# Reading mutations in a minibinder for outer membrane protein class 4

The target is outer membrane protein class 4 from Alphaproteobacteria.

Target sequence: MIRTVLTALITVCAAGAQAQSIITLDDLDLGAPAPAPQASAADEMKDCILNPSACDNAEYGGGAAFSLEDVVNLGVIDHAEAKAQPQVAKAAPLPSIDIEILFAYDSDDLTPQAQGKLAELVQVLRDPRFDDQMLLFVGHTDGVGSASYNTALSQRRAQAVARYVQDVMDLPPSRIDARGVGFSRLKNVRNPDAAENRRVQLVLVQR

Starting minibinder sequence: SIKEMQFRNRLIKIYEDFVANPDATLDEFDKAMKEVKGEILAEPELSEDEVNRLLQLIVDLIGMYEAIKDAQ

Co-folded model of the target and the binder:
Amino acid sequence: MIRTVLTALITVCAAGAQAQSIITLDDLDLGAPAPAPQASAADEMKDCILNPSACDNAEYGGGAAFSLEDVVNLGVIDHAEAKAQPQVAKAAPLPSIDIEILFAYDSDDLTPQAQGKLAELVQVLRDPRFDDQMLLFVGHTDGVGSASYNTALSQRRAQAVARYVQDVMDLPPSRIDARGVGFSRLKNVRNPDAAENRRVQLVLVQR
Amino acid sequence: SIKEMQFRNRLIKIYEDFVANPDATLDEFDKAMKEVKGEILAEPELSEDEVNRLLQLIVDLIGMYEAIKDAQ
């Protein structure tokens, strides 16, 4: 009688405590999808790259138009490489997407928010349809400050983004490059200090 | 537009004057370009494309002048 009561008390305590502890761990932080659905963000980025005329996202769309001639003038490809492209491709804007990037103050480190956005972009770029593309990251600043400072700043920002993507995707140097253009291509001309001017633009160059 | 051409000519004239003056400095040129940039950004008669073309010219002139001063 006493041994059976002890066994019943131990069983009740063990079952109750263990079940509640397991449920508590599984209910917290392990399934926290509080951010926007991951597949939805990557799908929207891809749609904006592949179909820019249908891009409704104010961040991803409306970026500066880069032609093959612009890419030559940036020193990314030479004239022989550009001449090899079809004439129609030479005149048309290259596919692109704008990403508003936050950098840590006084560091080369990308913020966790910036890394999250770049992880979504990497998911898009793993699609085999992009395998023959060179990835050109173009850094843009807002319109505040001097041209020399902003050109250098935008170069460093573009390089930081390109290095992150290159490392995560294990890309050879021939698949990726970075250029800074300072404030030469403001997205919001009438509000030159606007956050939407401070961005990194991915431009896809056919190889 | 006439406004874009006026700003373009003004920027080029400033650049030529600085190149012709061996005592001029990059800091002085940068300040002169920054002043004209402020006027360009405030000009309501310029389109967005015209403003960005003029901003590109400023970036190009700064780069060219910097290369000249570095070679001296």
């Amino acid at each position: 009688m006493i041994r059976t009561v002890l066994t019943a008390l131990i069983t009740v305590c063990a079952a109750g405590a263990q079940a509640q502890s397991i449920i508590t761990l599984d209910d917290l932080d392990l399934g926290a999808p509080a951010p926007a659905p991951q597949a939805s963000a990557a799908d929207e980025m891809k749609d904006c790259i592949l179909n820019p005329s249908a891009c409704d996202n104010a961040e991803y769309g409306g970026g500066a138009a880069f032609s093959l001639e612009d890419v030559v003038n940036l020193g990314v490809i030479d004239h022989a490489e550009a001449k090899a492209q079809p004439q129609v491709a030479k005149a048309a804007p290259l596919p692109s997407i704008d990403i508003e990037i936050l950098f840590a103050y006084d560091s080369d480190d990308l913020t966790p928010q910036a890394q999250g956005k770049l992880a979504e972009l990497v998911q898009v770029l793993r699609d085999p349809r992009f395998d023959d593309q060179m990835l050109l990251f173009v850094g843009h600043t807002d319109g505040v400050g001097s041209a020399s400072y902003n050109t250098a700043l935008s170069q460093r920002r573009a390089q930081a983004v390109a290095r992150y993507v290159q490392d995560v995707m294990d890309l050879p140097p021939s698949r990726i490059d970075a250029r800074g253009v300072g404030f030469s291509r403001l997205k919001n001309v009438r509000n030159p200090d606007a956050a939407e001017n401070r961005r990194v633009q991915l431009v896809l160059v056919q190889r | 537009s006439i406004k874009e051409m006026q700003f373009r000519n003004r920027l080029i004239k400033i650049y030529e004057d600085f190149v012709a003056n061996p005592d001029a400095t990059l800091d002085e040129f940068d300040k002169a370009m920054k002043e004209v940039k402020g006027e360009i950004l405030a000009e309501p008669e310029l389109s967005e494309d015209e403003v960005n073309r003029l901003l590109q010219l400023i970036v190009d002139l700064i780069g060219m002048y910097e290369a000249i001063k570095d070679a001296q």

However plausible they look, all structures and binding effects here are computed, not measured.

## 1. K37R

Say we engineer K37R into the binder. Is the prediction a gain, a loss or no real change in binding?

Result: A loss. In binder helix 2, K37 hydrogen bonds to the backbone of target G143 and G145 and rests against target F183. Arginine keeps the G145 and F183 contacts but misses G143, and binder D30 loses its hydrogen bond to target S146. The broad guanidinium group probably fits this loop less well than lysine's compact amine. The starting design remains the running best.

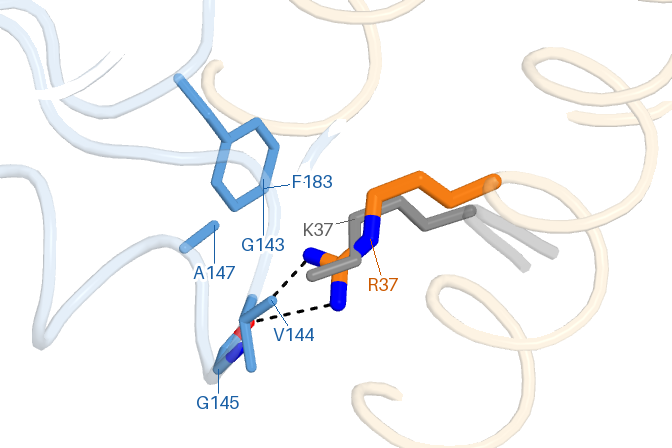
K37R, with the old side chain in gray, the new one in orange, and target G143, G145 and F183 among the residues in blue. The close-ups each come from a single predicted structure, whose polar contacts are dashed; the text goes by what most predictions agree on, which may be fewer bonds.

## 2. L41F

Is the L41F candidate predicted to bind less well than the running best?

Result: No, it is predicted to bind better. L41, in binder helix 2, touches target P192, whereas phenylalanine reaches both P192 and L186. The larger ring seems to cover this nonpolar patch more fully. L41F is carried forward.

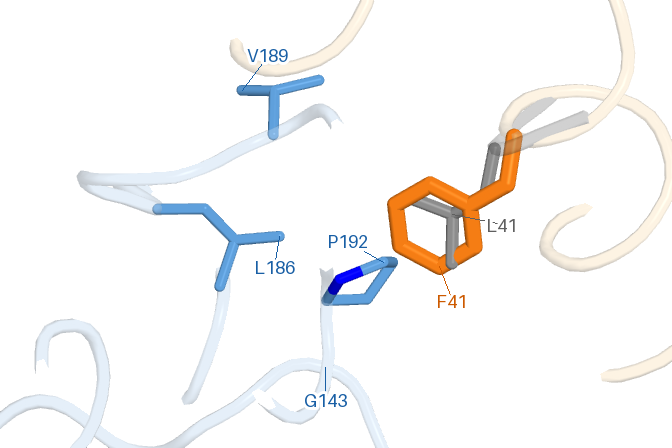
L41F beside target G143, L186, V189 and P192.

## 3. K37Q+N52V

Is the K37Q+N52V candidate predicted to bind the target more strongly?

Result: Yes, it appears to bind more strongly. Glutamine preserves lysine's contacts with target G143, G145 and F183. In binder helix 3, valine gives up asparagine's packing against target R185 and its hydrogen bond to the L186 backbone, and only grazes the surface.

Elsewhere, binder D30 gains contact with target S148 and binder E48 with target R190, while binder Q56 loses a hydrogen bond to target S184. This comparison cannot divide the credit between the mutations, and both are carried forward.

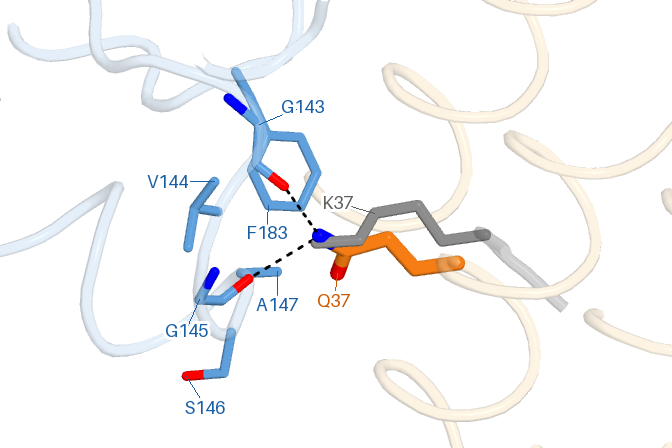
K37Q beside target G143, G145 and F183.

## 4. E48M+Q56R

Should we expect tighter or looser binding after E48M+Q56R?

Result: Far looser, by prediction. In binder helix 3, E48 lies against target V189 and forms a salt bridge with R190, while binder Q56 rests on target S184. The candidate cannot be placed reliably, so its contacts are unknown. Removing a negative charge and adding a positive one may be unfavorable near target R185 and R190, but neither mutation is tested alone. Both are dropped.

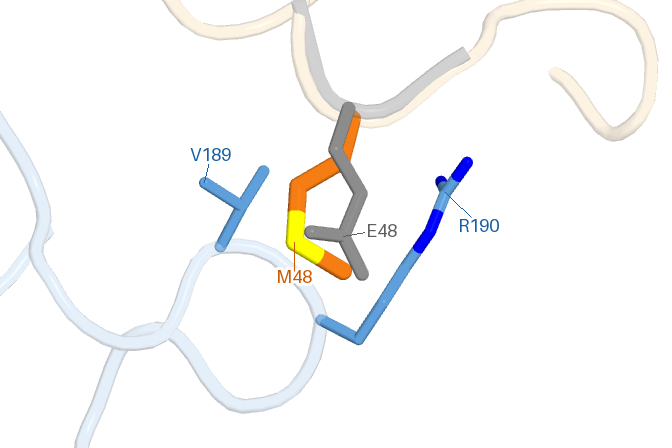
E48M laid onto the earlier design's pose, with target V189 and R190.

## 5. V52N

Does the V52N candidate lose predicted affinity for the target?

Result: Yes, predicted affinity falls. Asparagine recovers its contact with target R185 and its hydrogen bond to the L186 backbone, and binder Q56 again bonds to target S184. Binder D30, however, stops packing against target S148.

This reversal shows that valine is favored in the present sequence, although the contacts do not clearly explain why. Added hydrogen bonds need not help, since polar groups must shed water to form them. V52 stays.

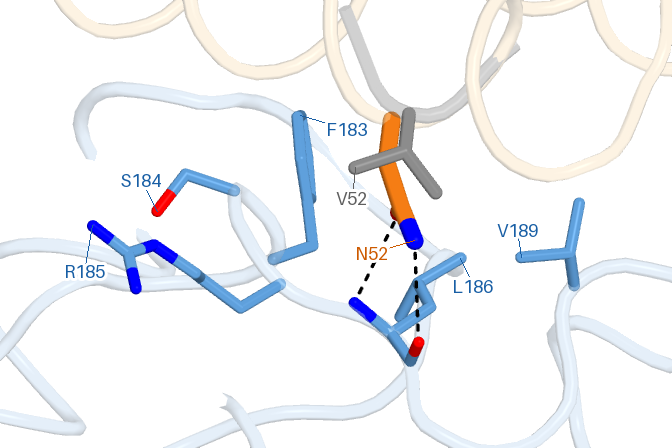
V52N beside target S184, R185, L186 and V189.

## 6. Q37R+V52D

Suppose we put Q37R+V52D into the binder. Does modelled binding show a gain, a loss or no real change?

Result: A large loss. Binder Q37 bonds to the backbone of target G143 and G145, and binder V52 skims target S184, L186 and V189. With both replaced, no dependable binding arrangement emerges. Arginine may again fit poorly, and aspartate may be costly beside nonpolar side chains, but their effects cannot be separated. Neither is kept.

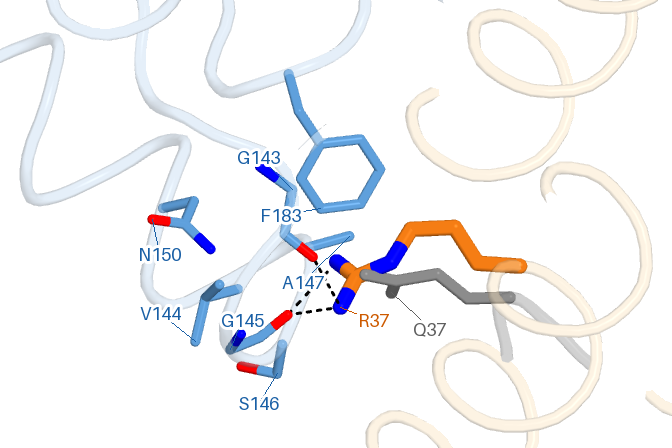
Q37R near target G143, G145, N150 and F183.

## 7. Q37L

Is the Q37L candidate expected to bind less well than the running best?

Result: Yes, it is expected to bind far less well. Glutamine's amide can donate hydrogen bonds to the backbone of target G143 and G145, which leucine's side chain cannot do. The candidate's position on the target is uncertain, but the outcome suggests that nonpolar bulk near target F183 is no substitute for those bonds. Q37 stays.

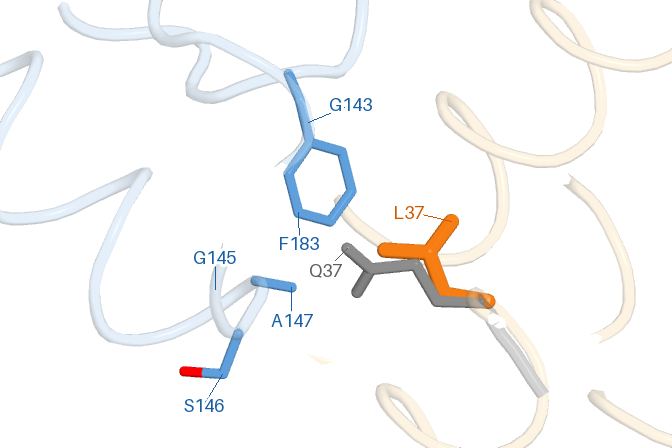
Q37L overlaid on the earlier design's pose, with target G143, G145 and F183.

## 8. F41V

Is the F41V candidate predicted to bind more strongly?

Result: No, it appears to bind far more weakly. In the running best, F41 spans target G143, L186 and P192. With valine, the model gives no trustworthy complex. A short, branched side chain probably cannot reach across this patch, which fits the preference for phenylalanine over leucine as well. F41 is retained.

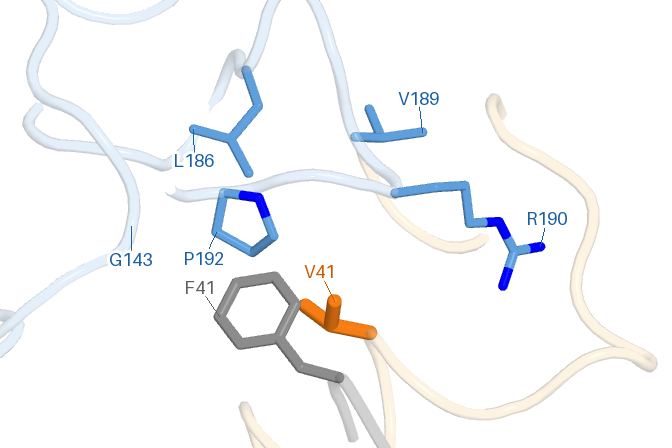
F41V with target G143, L186 and P192.

## 9. I58V

Is computed binding tighter or looser after I58V?

Result: Looser. At this site in binder helix 3, both isoleucine and valine lean on target F183, so the contact partners alone do not explain the difference. Valine is one carbon smaller and may fill the space beside the ring less snugly. I58 stays.

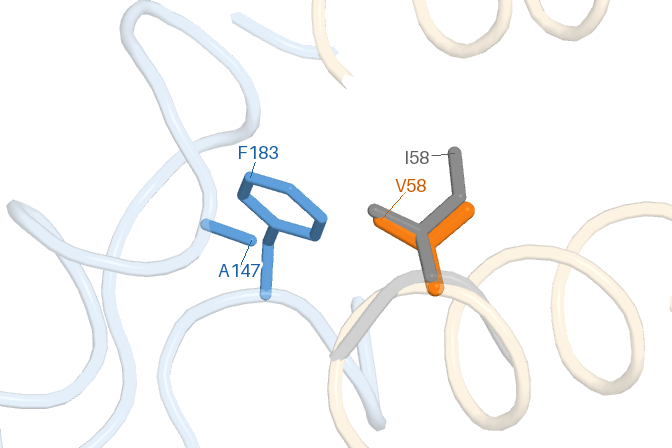
I58V beside target A147 and F183.

## 10. I62T

Does the I62T candidate lose predicted affinity?

Result: No, it gains predicted affinity. Like isoleucine, threonine in binder helix 3 sits against A147 and S148 in a target helix. Binder D30 also rearranges: it packs against target S146 instead of S148, and trades its hydrogen bonds to S146 and the S148 backbone for one to the S148 side chain. A smaller, more polar residue may suit this serine-lined edge. I62T is carried forward.

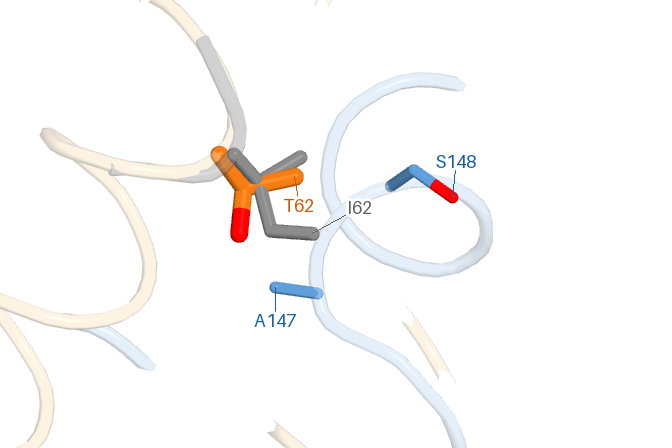
I62T beside target A147 and S148.

## 11. Q56A

Say we introduce Q56A. Is there a gain, a loss or no real change in predicted binding?

Result: No real change. Binder Q56 rests against target S184, while alanine only brushes it. The glutamine has no hydrogen bond to S184 in the running best, and its remaining contact seems to contribute little. The running best keeps Q56.

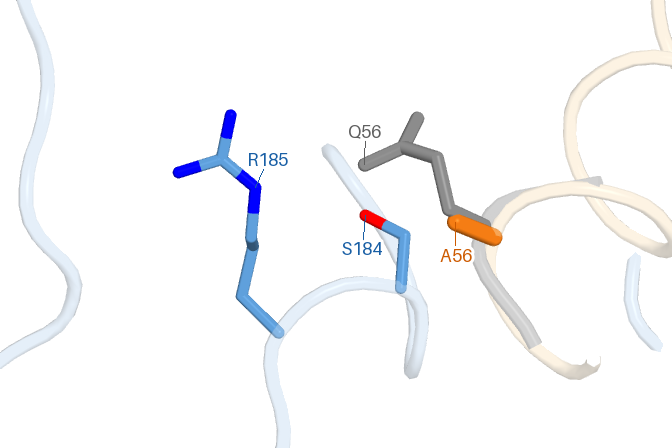
Q56A beside target S184 and R185.

## 12. Q37D

Does the Q37D candidate bind less well than the running best in the model?

Result: Yes, far less well. Binder Q37 bonds to the backbone of target G143 and G145, whereas the aspartate candidate has no reliable placement. Aspartate is shorter, negatively charged and normally unable to donate a side-chain hydrogen bond, so it is probably a poor partner for backbone carbonyls. Polarity alone appears insufficient, and Q37 stays.

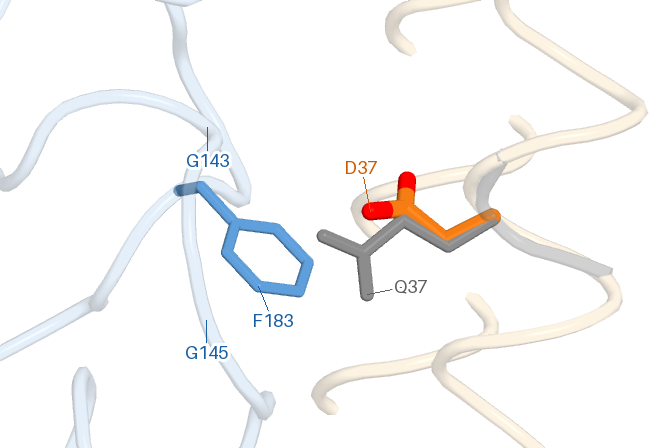
Q37D set onto the earlier design's pose, with target G143, G145 and F183.

## 13. K34N+Q37K+V52N+Q56A

Is the K34N+Q37K+V52N+Q56A candidate predicted to bind more strongly?

Result: Yes, it appears stronger. In binder helix 2, K34 lies against target G145, while N34 only skims G145 and S146. Binder K37 preserves glutamine's contacts with target G143, G145 and F183. Binder N52 settles against target R185 and L186 and bonds to the L186 backbone, and binder A56 maintains contact with target S184.

Alone, V52N is unfavorable and Q56A is neutral, so the effect of a mutation may depend on its companions. No single one can take the credit, and all four are carried forward.

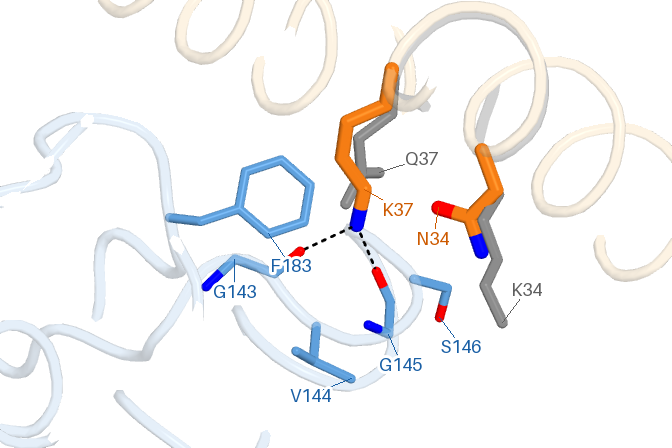
Q37K and K34N beside target G143, G145, S146 and F183.

## 14. E66R

Is binding predicted to be tighter or looser after E66R?

Result: Neither, really. E66, toward the end of binder helix 3, rests on target S148, and arginine makes only a glancing contact there. Tolerance of a charge reversal suggests that this peripheral site contributes little. E66 stays.

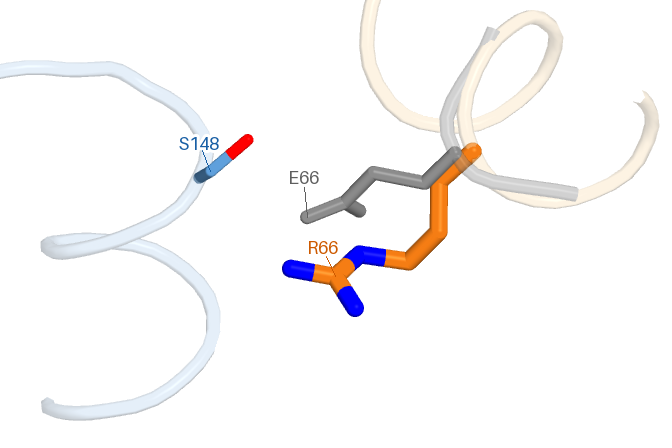
E66R beside target S148.

## 15. T62L

Does the T62L candidate lose computed affinity for the target?

Result: Yes, computed affinity drops. Leucine keeps threonine's contacts with target A147 and S148. Binder D30 stops packing against target S146 but gains hydrogen bonds to it and to the backbone of A147 and S148, so the contacts offer no simple explanation. With both leucine and isoleucine ranking below threonine, the site seems to prefer a small polar side chain. T62 is retained.

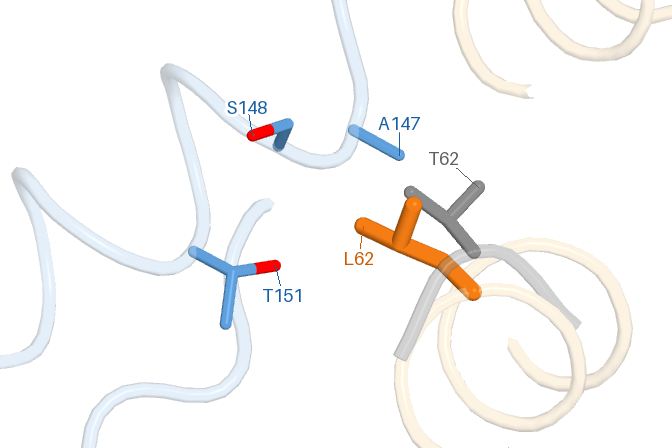
T62L beside target A147, S148 and T151.

## 16. A56L

Suppose we build A56L into the binder. Should we expect a gain, a loss or no real change in binding?

Result: No real change is predicted. Alanine and leucine both touch target S184. A small polar serine presumably offers little reward for extra hydrocarbon, in keeping with the similar showing of glutamine and alanine here. A56 stays.

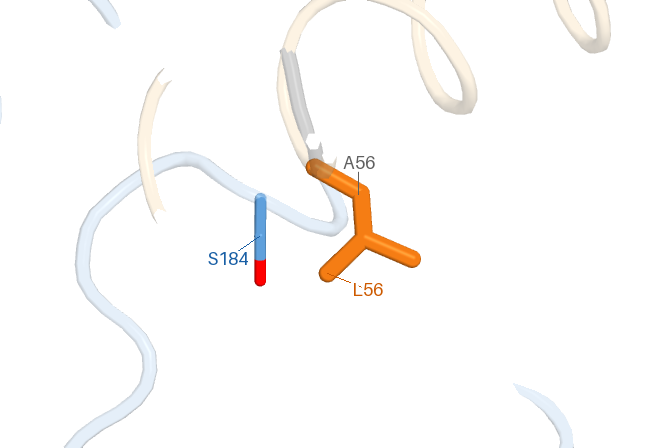
A56L beside target S184.

## 17. E48D

Is the E48D candidate predicted to bind less well than the running best?

Result: No, it is predicted to bind about as well. The shorter aspartate no longer packs against target R190, but it keeps the salt bridge to that residue and the contact with target V189. This suggests that charge matters more here than exact length. E48 stays.

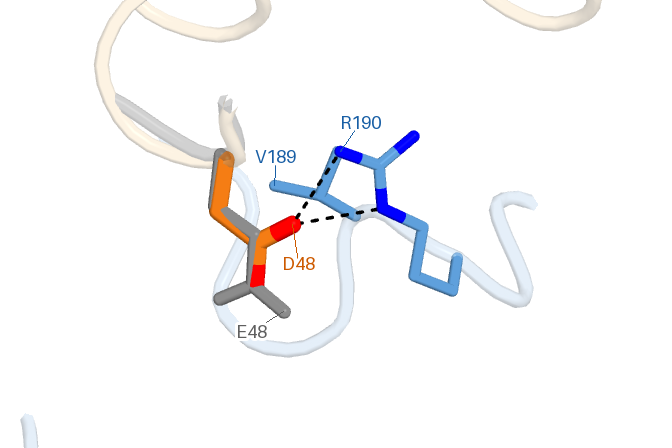
E48D beside target V189 and R190.

## What the predictions favor

The best design overall is candidate 13, which ranks far above the start in predicted binding and differs from it by K34N+L41F+Q56A+I62T.

Final minibinder sequence: SIKEMQFRNRLIKIYEDFVANPDATLDEFDKAMNEVKGEIFAEPELSEDEVNRLLALIVDLTGMYEAIKDAQ

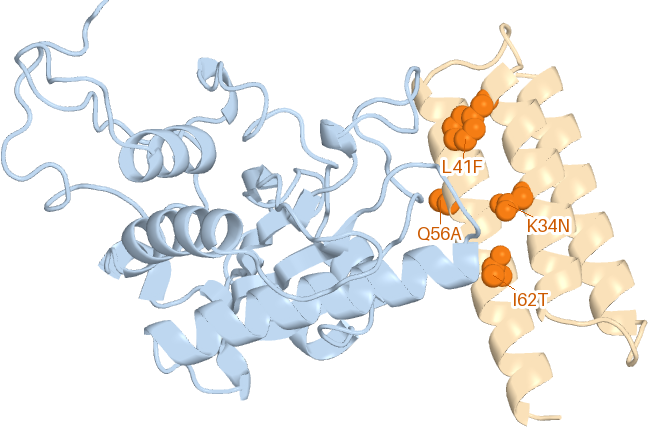
The whole final complex, with the target in pale blue, the binder in pale orange and the side chains that differ from the start as orange spheres.

The predictions favor a nonpolar center built from binder helices 2 and 3. Binder L55, I58 and V59 gather around target F183, binder V51 meets target V189, and binder F41 covers target L186 and P192. Of these binder positions, only 41 and 58 are varied, and each does best with the largest side chain tried: phenylalanine and isoleucine, respectively.

Around that center, the predictions favor well-matched polar groups. Binder position 37 suits lysine or glutamine, flexible donors that reach the backbone of target G143 and G145. Position 48 accepts either acidic residue opposite target R190, and position 62 prefers threonine beside target A147 and S148. Binder D30 and the L46 backbone add hydrogen bonds to target S148 and R190, respectively, though neither is tested directly. The choice of valine or asparagine at binder position 52 may depend on the surrounding sequence, while positions 56 and 66 tolerate the single mutations tried.

For the binder, the predictions argue against leucine, aspartate or, less severely, arginine at 37, valine at 41 or 58, and bulky nonpolar residues at 62. They also strongly disfavor the pairs E48M+Q56R and Q37R+V52D.